# Reading a nanobody interface with the ADA regulatory protein

The target is the ADA regulatory protein (methylated-DNA-protein-cysteine methyltransferase) from Gammaproteobacteria.

Target sequence: MKITDSMQCDIWYQALLERAVEYTGVFFVGVKTTGVFCISVCRARKPRRENVEFYNDFKSALDAGFRPCKVCRPTENARTAPAFVETSAPPAARSSKGPPQR

Starting nanobody, numbered sequentially along the chain: QWQLVESGGGLVQAGGSLRLSCTASGFTISTFLMGWYRQTAGNEREWVAAIFSDGYTTYADSVKGRFTISRDNAKNTVYLQMNSLKPEDTAVYYCAAIDVRRARRGNPYYYWGQGTPVTVSS

Here is the predicted structure of the unmutated complex.
Amino acid sequence: MKITDSMQCDIWYQALLERAVEYTGVFFVGVKTTGVFCISVCRARKPRRENVEFYNDFKSALDAGFRPCKVCRPTENARTAPAFVETSAPPAARSSKGPPQR
Amino acid sequence: QWQLVESGGGLVQAGGSLRLSCTASGFTISTFLMGWYRQTAGNEREWVAAIFSDGYTTYADSVKGRFTISRDNAKNTVYLQMNSLKPEDTAVYYCAAIDVRRARRGNPYYYWGQGTPVTVSS
């Protein structure tokens, strides 16, 4: 479905900016300016935040009128992952390890 | 070995301003999603504002137009400028670094500061 929770969308947009492989198949980004949808690891130029919509499955992106991006081929290259998506509830304090050196 | 340290909290009259700072040590914030959260006693932490690694900013509806998040990568510091403060802004304010690259499928890791208390008197 289309995801509109602002905190979830913030997390996914940052994952798009970082091309985070951990989010492949977790979300699909619909790019309003080009009419395509992509996965997090797409190598194409990153869209601006105001030009994107987020979906938790590629069928919903197709239903919204987006077509698969030819660069990342999201219907072919998305891993199917368990539906374990943090909801819109406020984030609990979590820490397992310190941040990586970058 | 790493820290996020908030500062700048305190007591202020309604209508006043405060600037919170959050300085990281032991890691570099420039590639992280950085956020400010706040918490009142007995309640869950509430998101306030976020700044993306590309500089885009987002705000909770309750603070739009009054609060501004910014980042100085050279100082490894995130700021929250709070203007037109209201008594309902009274809370402990927490800085967070949000590591989407250490996520368990849809669940990023959060690295929290200790918090800085803000009291807005009427």

All structures and effects on binding described here come from computation, not measurement.

## The CDR1 and CDR3 loops

Problem 1. What does the CDR1 mutation F27V do to the starting design, the first baseline?

Solution. F27V is computed to be neutral, so the baseline stands. F27 rests against target P99, whereas valine finds no lasting partner. The pose shifts, and binder D99 loses its salt bridge to target R102, suggesting that neither contact is essential.

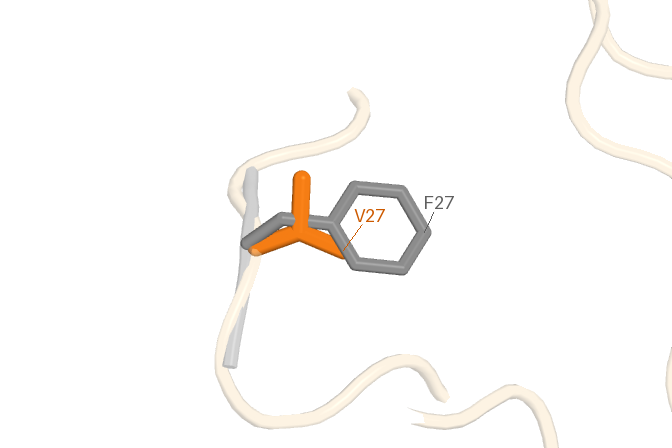
F27V, with the old binder laid onto the new pose, the old side chain gray and the new one orange; target residues, blue in close-ups, are too distant to appear. The close-ups each come from a single predicted structure, whose polar contacts are dashed; the text follows the consensus of the predictions, so the two can differ.

Problem 2. How does R101Y in CDR3 fare?

Solution. R101Y is computed to be strongly unfavorable. Arginine lies against target E18, A20 and R102, despite sharing a charge with the last. Tyrosine leaves no reliable model of the complex, so any explanation is tentative, but positive charge near E18 may matter.

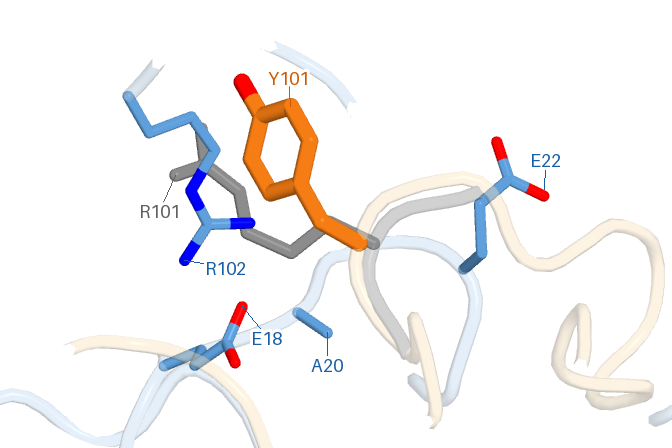
R101Y with target E18, A20, E22 and R102.

Problem 3. What if F27S puts a small polar residue in CDR1?

Solution. F27S is computed to be neutral and is not kept. The contact with target P99 disappears, the pose moves, and binder W2 and F32 also leave that proline. As with valine, losing the ring appears to cost little.

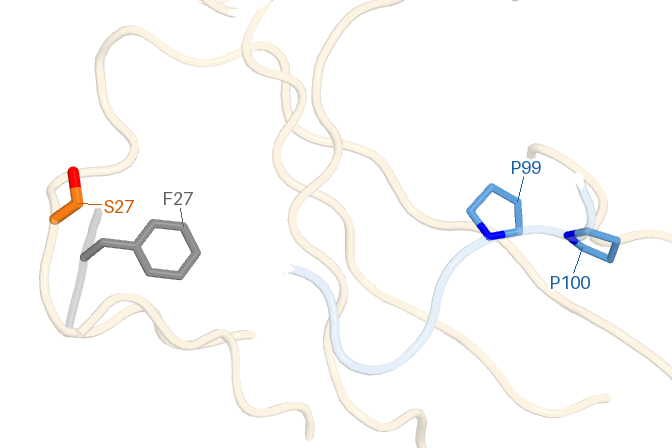
F27S beside target P99 and P100.

## CDR2 position 56 and CDR3 position 106

Problem 4. What follows from exchanging rings in CDR2 with Y56H?

Solution. Y56H is computed to be favorable and enters the baseline. Both rings sit against target R49, while binder L33 gains a contact with target I11. The smaller histidine may let the neighboring surface settle more closely onto the target helix.

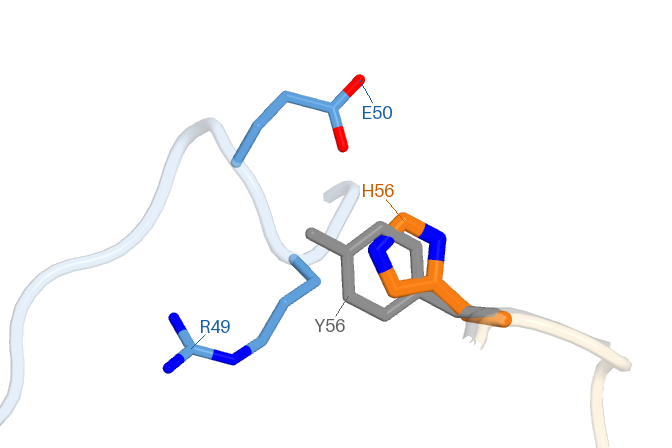
Y56H near target R49 and E50.

Problem 5. How does CDR3 respond to G106F?

Solution. The computed effect is neutral, and glycine stays. G106 only grazes target Q8, Y23 and V26, whereas phenylalanine makes firmer contact with V26. Losses elsewhere may offset this: binder L33 leaves target I11, and binder T58 no longer presses against target D10.

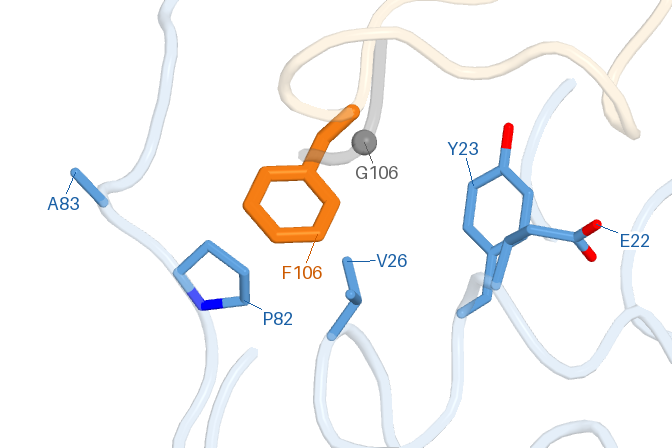
G106F among target E22, Y23, V26, P82 and A83.

Problem 6. And the more flexible side chain of G106M?

Solution. G106M is also computed to be neutral, leaving the baseline unchanged. Methionine reaches target Q8 and W12, while binder V100 trades contact with target E18 for I11. Touching more of the target need not improve predicted binding.

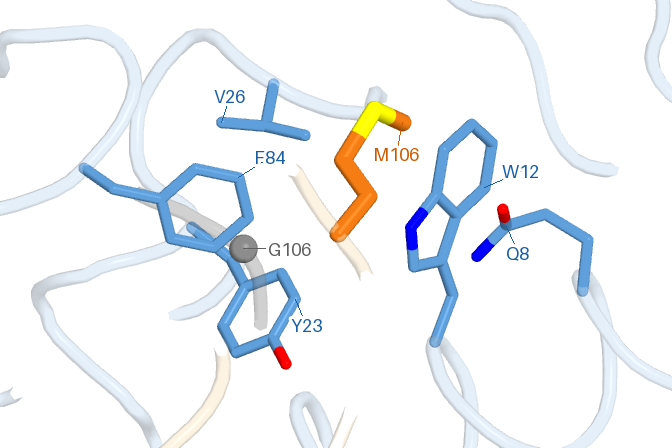
G106M with target Q8, W12, Y23, V26 and F84.

Problem 7. What does enlarging the CDR2 ring through H56W do?

Solution. H56W is computed to be unfavorable, so histidine remains. Tryptophan touches target E50 as well as R49, but binder L33 loses target I11. Of the three rings, only histidine supports that contact in these comparisons, which points to a preference for a compact side chain.

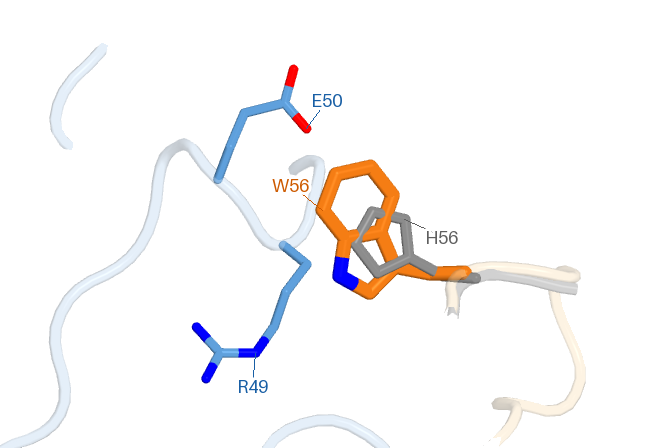
H56W beside target R49 and E50.

## Across the three loops

Problem 8. Does the isomer swap L33I in CDR1 matter?

Solution. It does: L33I is computed to be unfavorable. Both isomers touch target I11 and Q14, but in CDR2, F52 loses target Y13, S53 its backbone hydrogen bond to target Q14, and D54 its contact with target L17. Branching nearer the backbone may disturb the adjacent loop.

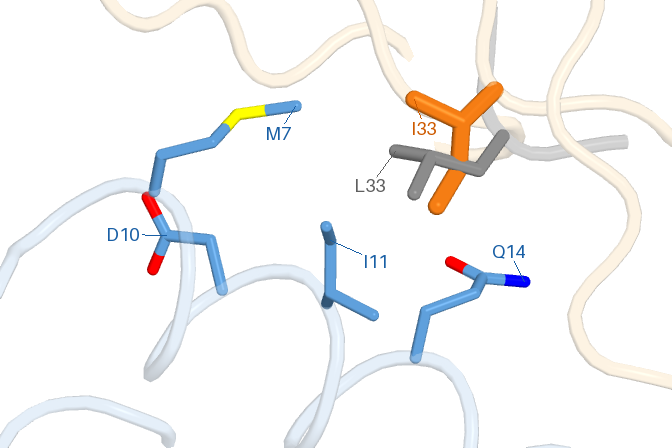
L33I with target M7, D10, I11 and Q14.

Problem 9. What comes of the hydrophobic replacement N107I in CDR3?

Solution. Computed to be favorable, N107I joins Y56H in the baseline. Asparagine merely brushes target Y23, and isoleucine makes only glancing contact with Y23, V85 and R94. These faint contacts do not explain the gain.

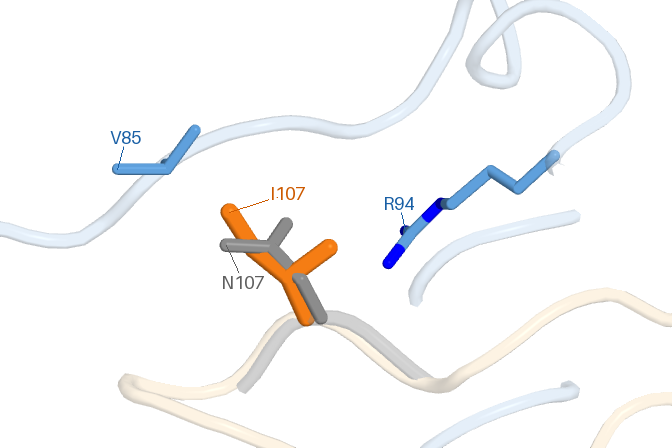
N107I near target V85 and R94.

Problem 10. How does S53N, a longer polar residue in CDR2, compare?

Solution. This round is computed to be unfavorable. Serine hydrogen-bonds to target Q14 through both backbone and side chain. Asparagine keeps the backbone bond but otherwise just leans on Q14, probably because its amide cannot match the geometry of the short hydroxyl.

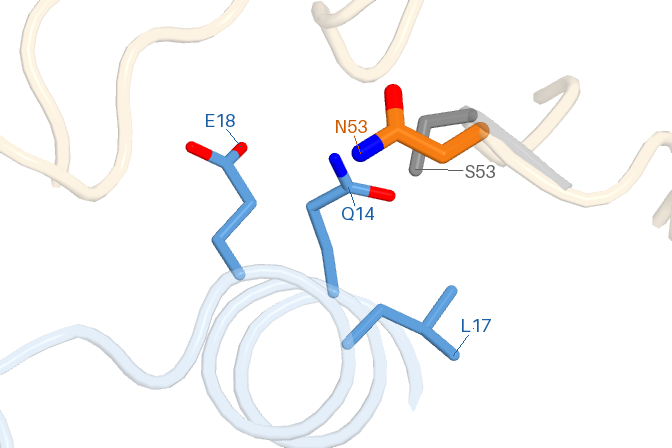
S53N with target Q14, L17 and E18.

Problem 11. What does R101Y do with Y56H and N107I in place?

Solution. Again it is computed to be strongly unfavorable. In this baseline, arginine adds a salt bridge with target E22 to its contacts with target E18, A20 and R102. With tyrosine the binder cannot be placed with confidence, consistent with this acidic patch preferring a positive partner.

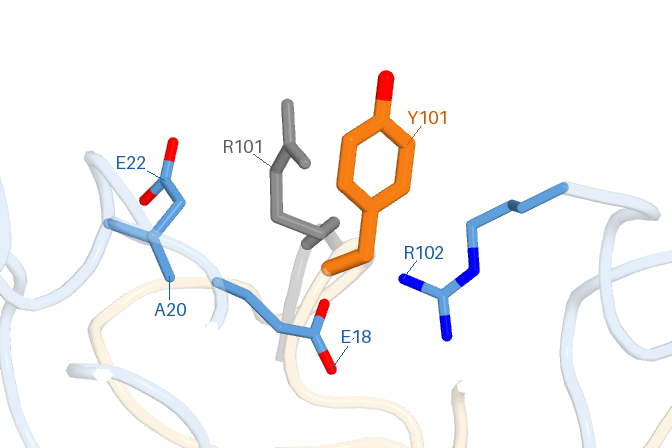
R101Y among target E18, A20, E22 and R102.

Problem 12. What happens when P108V replaces the proline in CDR3?

Solution. P108V is computed to be strongly unfavorable. Either residue touches target I11, but contacts change along the loop: binder V100, R101 and Y109 lose target E18, R102 and R94, respectively. Proline restricts the backbone and may hold CDR3 in a shape that valine cannot maintain.

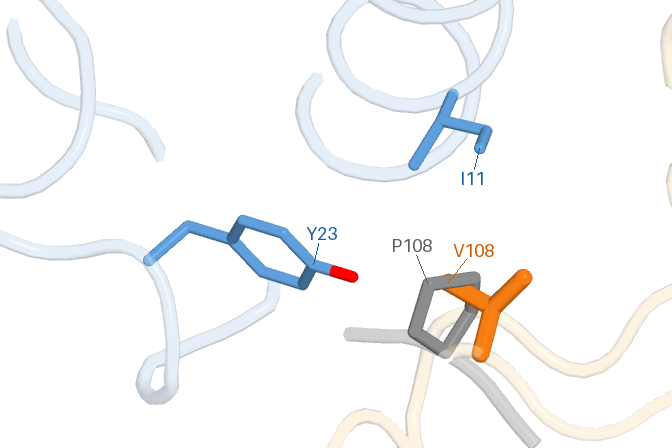
P108V beside target I11 and Y23.

Problem 13. What is the effect of adding charge to CDR3 with G106R?

Solution. The mutation is computed to be unfavorable. Where glycine only skims the target, arginine contacts V26 and makes a backbone hydrogen bond to Y23. However, binder R101 loses target A20 and switches its salt bridge from E22 to E18. Since phenylalanine and methionine are tolerated in an earlier baseline, charge is a likelier cause than bulk.

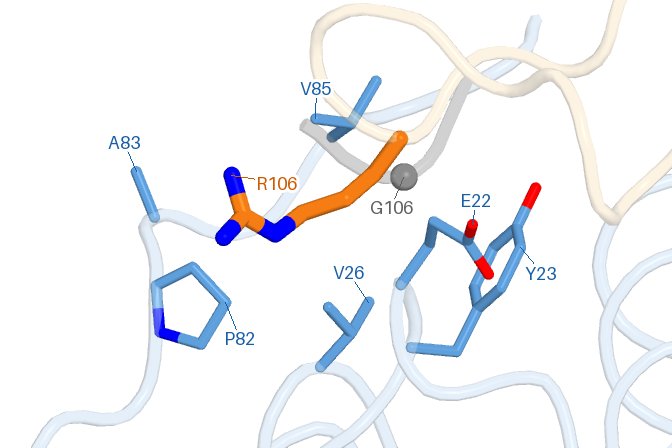
G106R with target E22, Y23, V26, P82, A83 and V85.

## Facing the target helix from D10 to E18

Problem 14. How does CDR2 take to S53K?

Solution. S53K is computed to be strongly unfavorable. Lysine retains only the backbone hydrogen bond to target Q14. Both replacements for serine lose the side-chain bond, suggesting that it matters, and lysine lacks even the packing that asparagine offers.

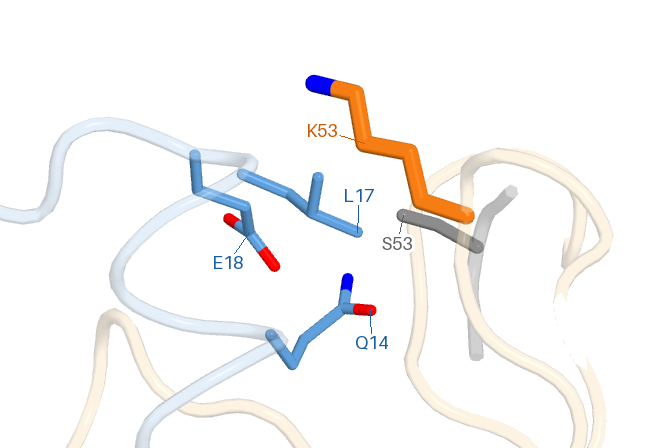
S53K near target Q14, L17 and E18.

Problem 15. V100I adds a single carbon to CDR3; what is the result?

Solution. The computed result is strongly unfavorable. Isoleucine keeps valine's contacts with target Q14, A15, E18 and Y23 and adds a backbone hydrogen bond to Y23, while binder Y109 loses target R94. The site may be too snug for isoleucine, but the contacts alone do not account for so large a penalty.

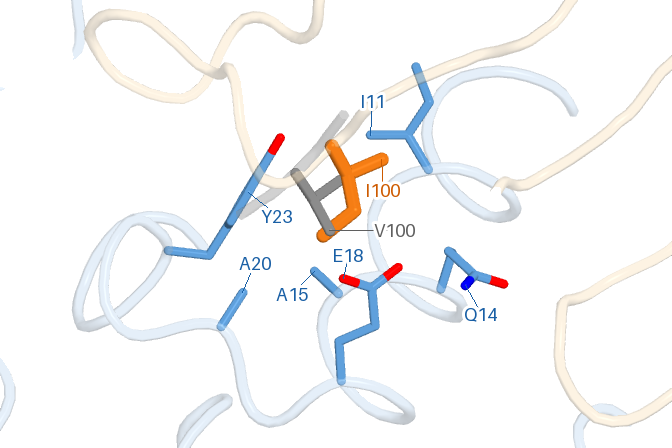
V100I among target I11, Q14, A15, E18, A20 and Y23.

Problem 16. What does removing a CDR2 ring with F52T do?

Solution. F52T is computed to be strongly favorable and becomes part of the baseline. Phenylalanine spans target D10, Y13, Q14 and L17, whereas threonine touches only Y13. Although some contacts elsewhere are lost, binder L33 now reaches target D10 and binder A50 reaches target M7. The ring may have been holding its neighbors away from the helix.

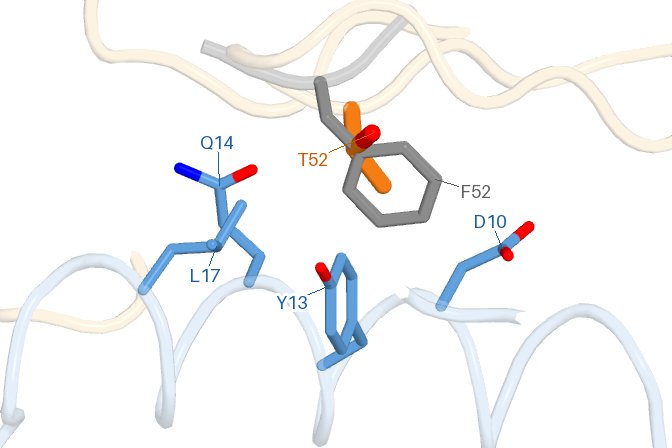
F52T with target D10, Y13, Q14 and L17.

Problem 17. What about introducing a ring nearby with D54Y?

Solution. D54Y is computed to be strongly unfavorable. Tyrosine preserves the contact with target L17 but gives up aspartate's hydrogen bond to target Y13. A short carboxylate is a good acceptor for a tyrosine hydroxyl, and a new bond from binder H56 to target D10 apparently cannot compensate.

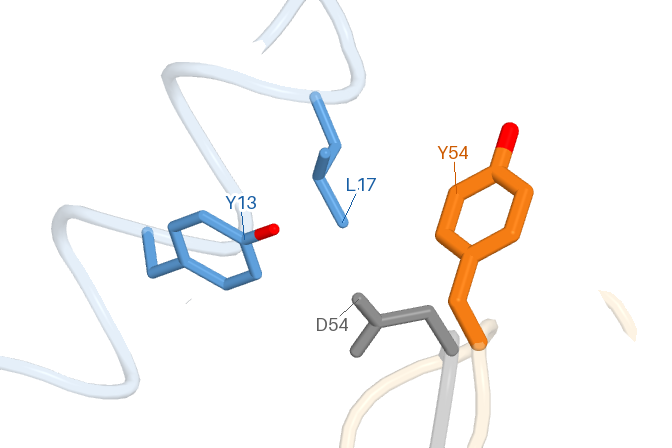
D54Y beside target Y13 and L17.

Problem 18. How does R101F in CDR3 compare with the baseline?

Solution. R101F is computed to be unfavorable, and arginine stays. Here R101 touches target E18 and A20 and forms a salt bridge with E18, while phenylalanine rests on target R102 instead. Lost charge pairing plausibly contributes to the penalty for both aromatic replacements.

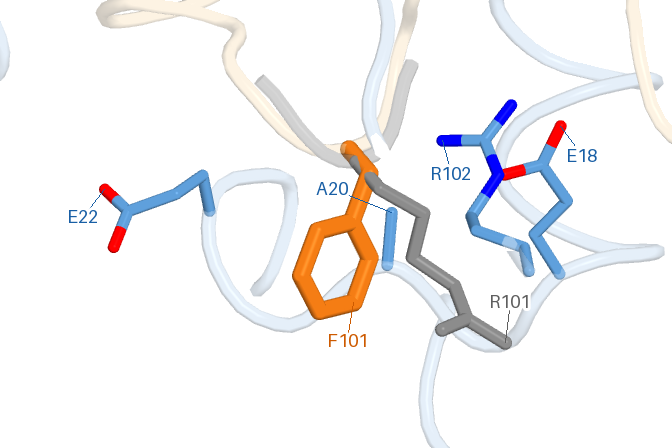
R101F with target E18, A20, E22 and R102.

## The whole interface

The best design carries F52T/Y56H/N107I, a combination computed to be strongly favorable relative to the start.

Final sequence: QWQLVESGGGLVQAGGSLRLSCTASGFTISTFLMGWYRQTAGNEREWVAAITSDGHTTYADSVKGRFTISRDNAKNTVYLQMNSLKPEDTAVYYCAAIDVRRARRGIPYYYWGQGTPVTVSS

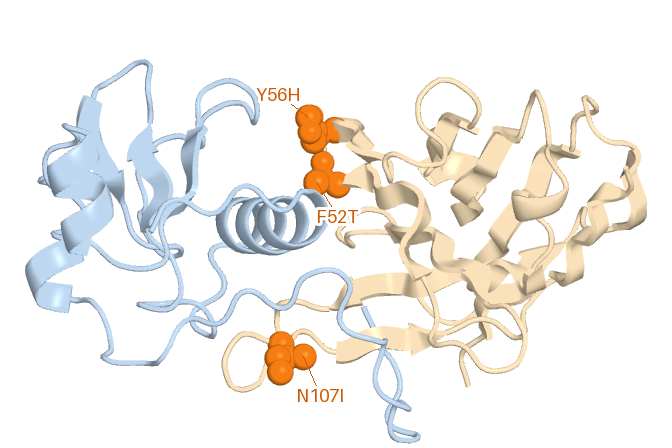
The final complex, with the target pale blue, the binder pale orange and the side chains of F52T/Y56H/N107I as orange spheres.

The predictions favor a compact, polar CDR2 against the target helix: threonine at 52, S53 bonding to target Q14 and D54 bonding to target Y13, with histidine at 56 beside target R49. In CDR1, they prefer leucine to isoleucine at 33. In CDR3, they favor valine at 100, a positive arginine at 101 near target E18 and E22, isoleucine at 107, and proline at 108 against target I11.

Binder position 27 accepts smaller residues, and 106 accepts the uncharged ones tried, without predicted gain. The models argue against larger side chains at 53, 54, 56 and 100, aromatic rings at 52 and 101, arginine at 106, and loss of the proline at 108.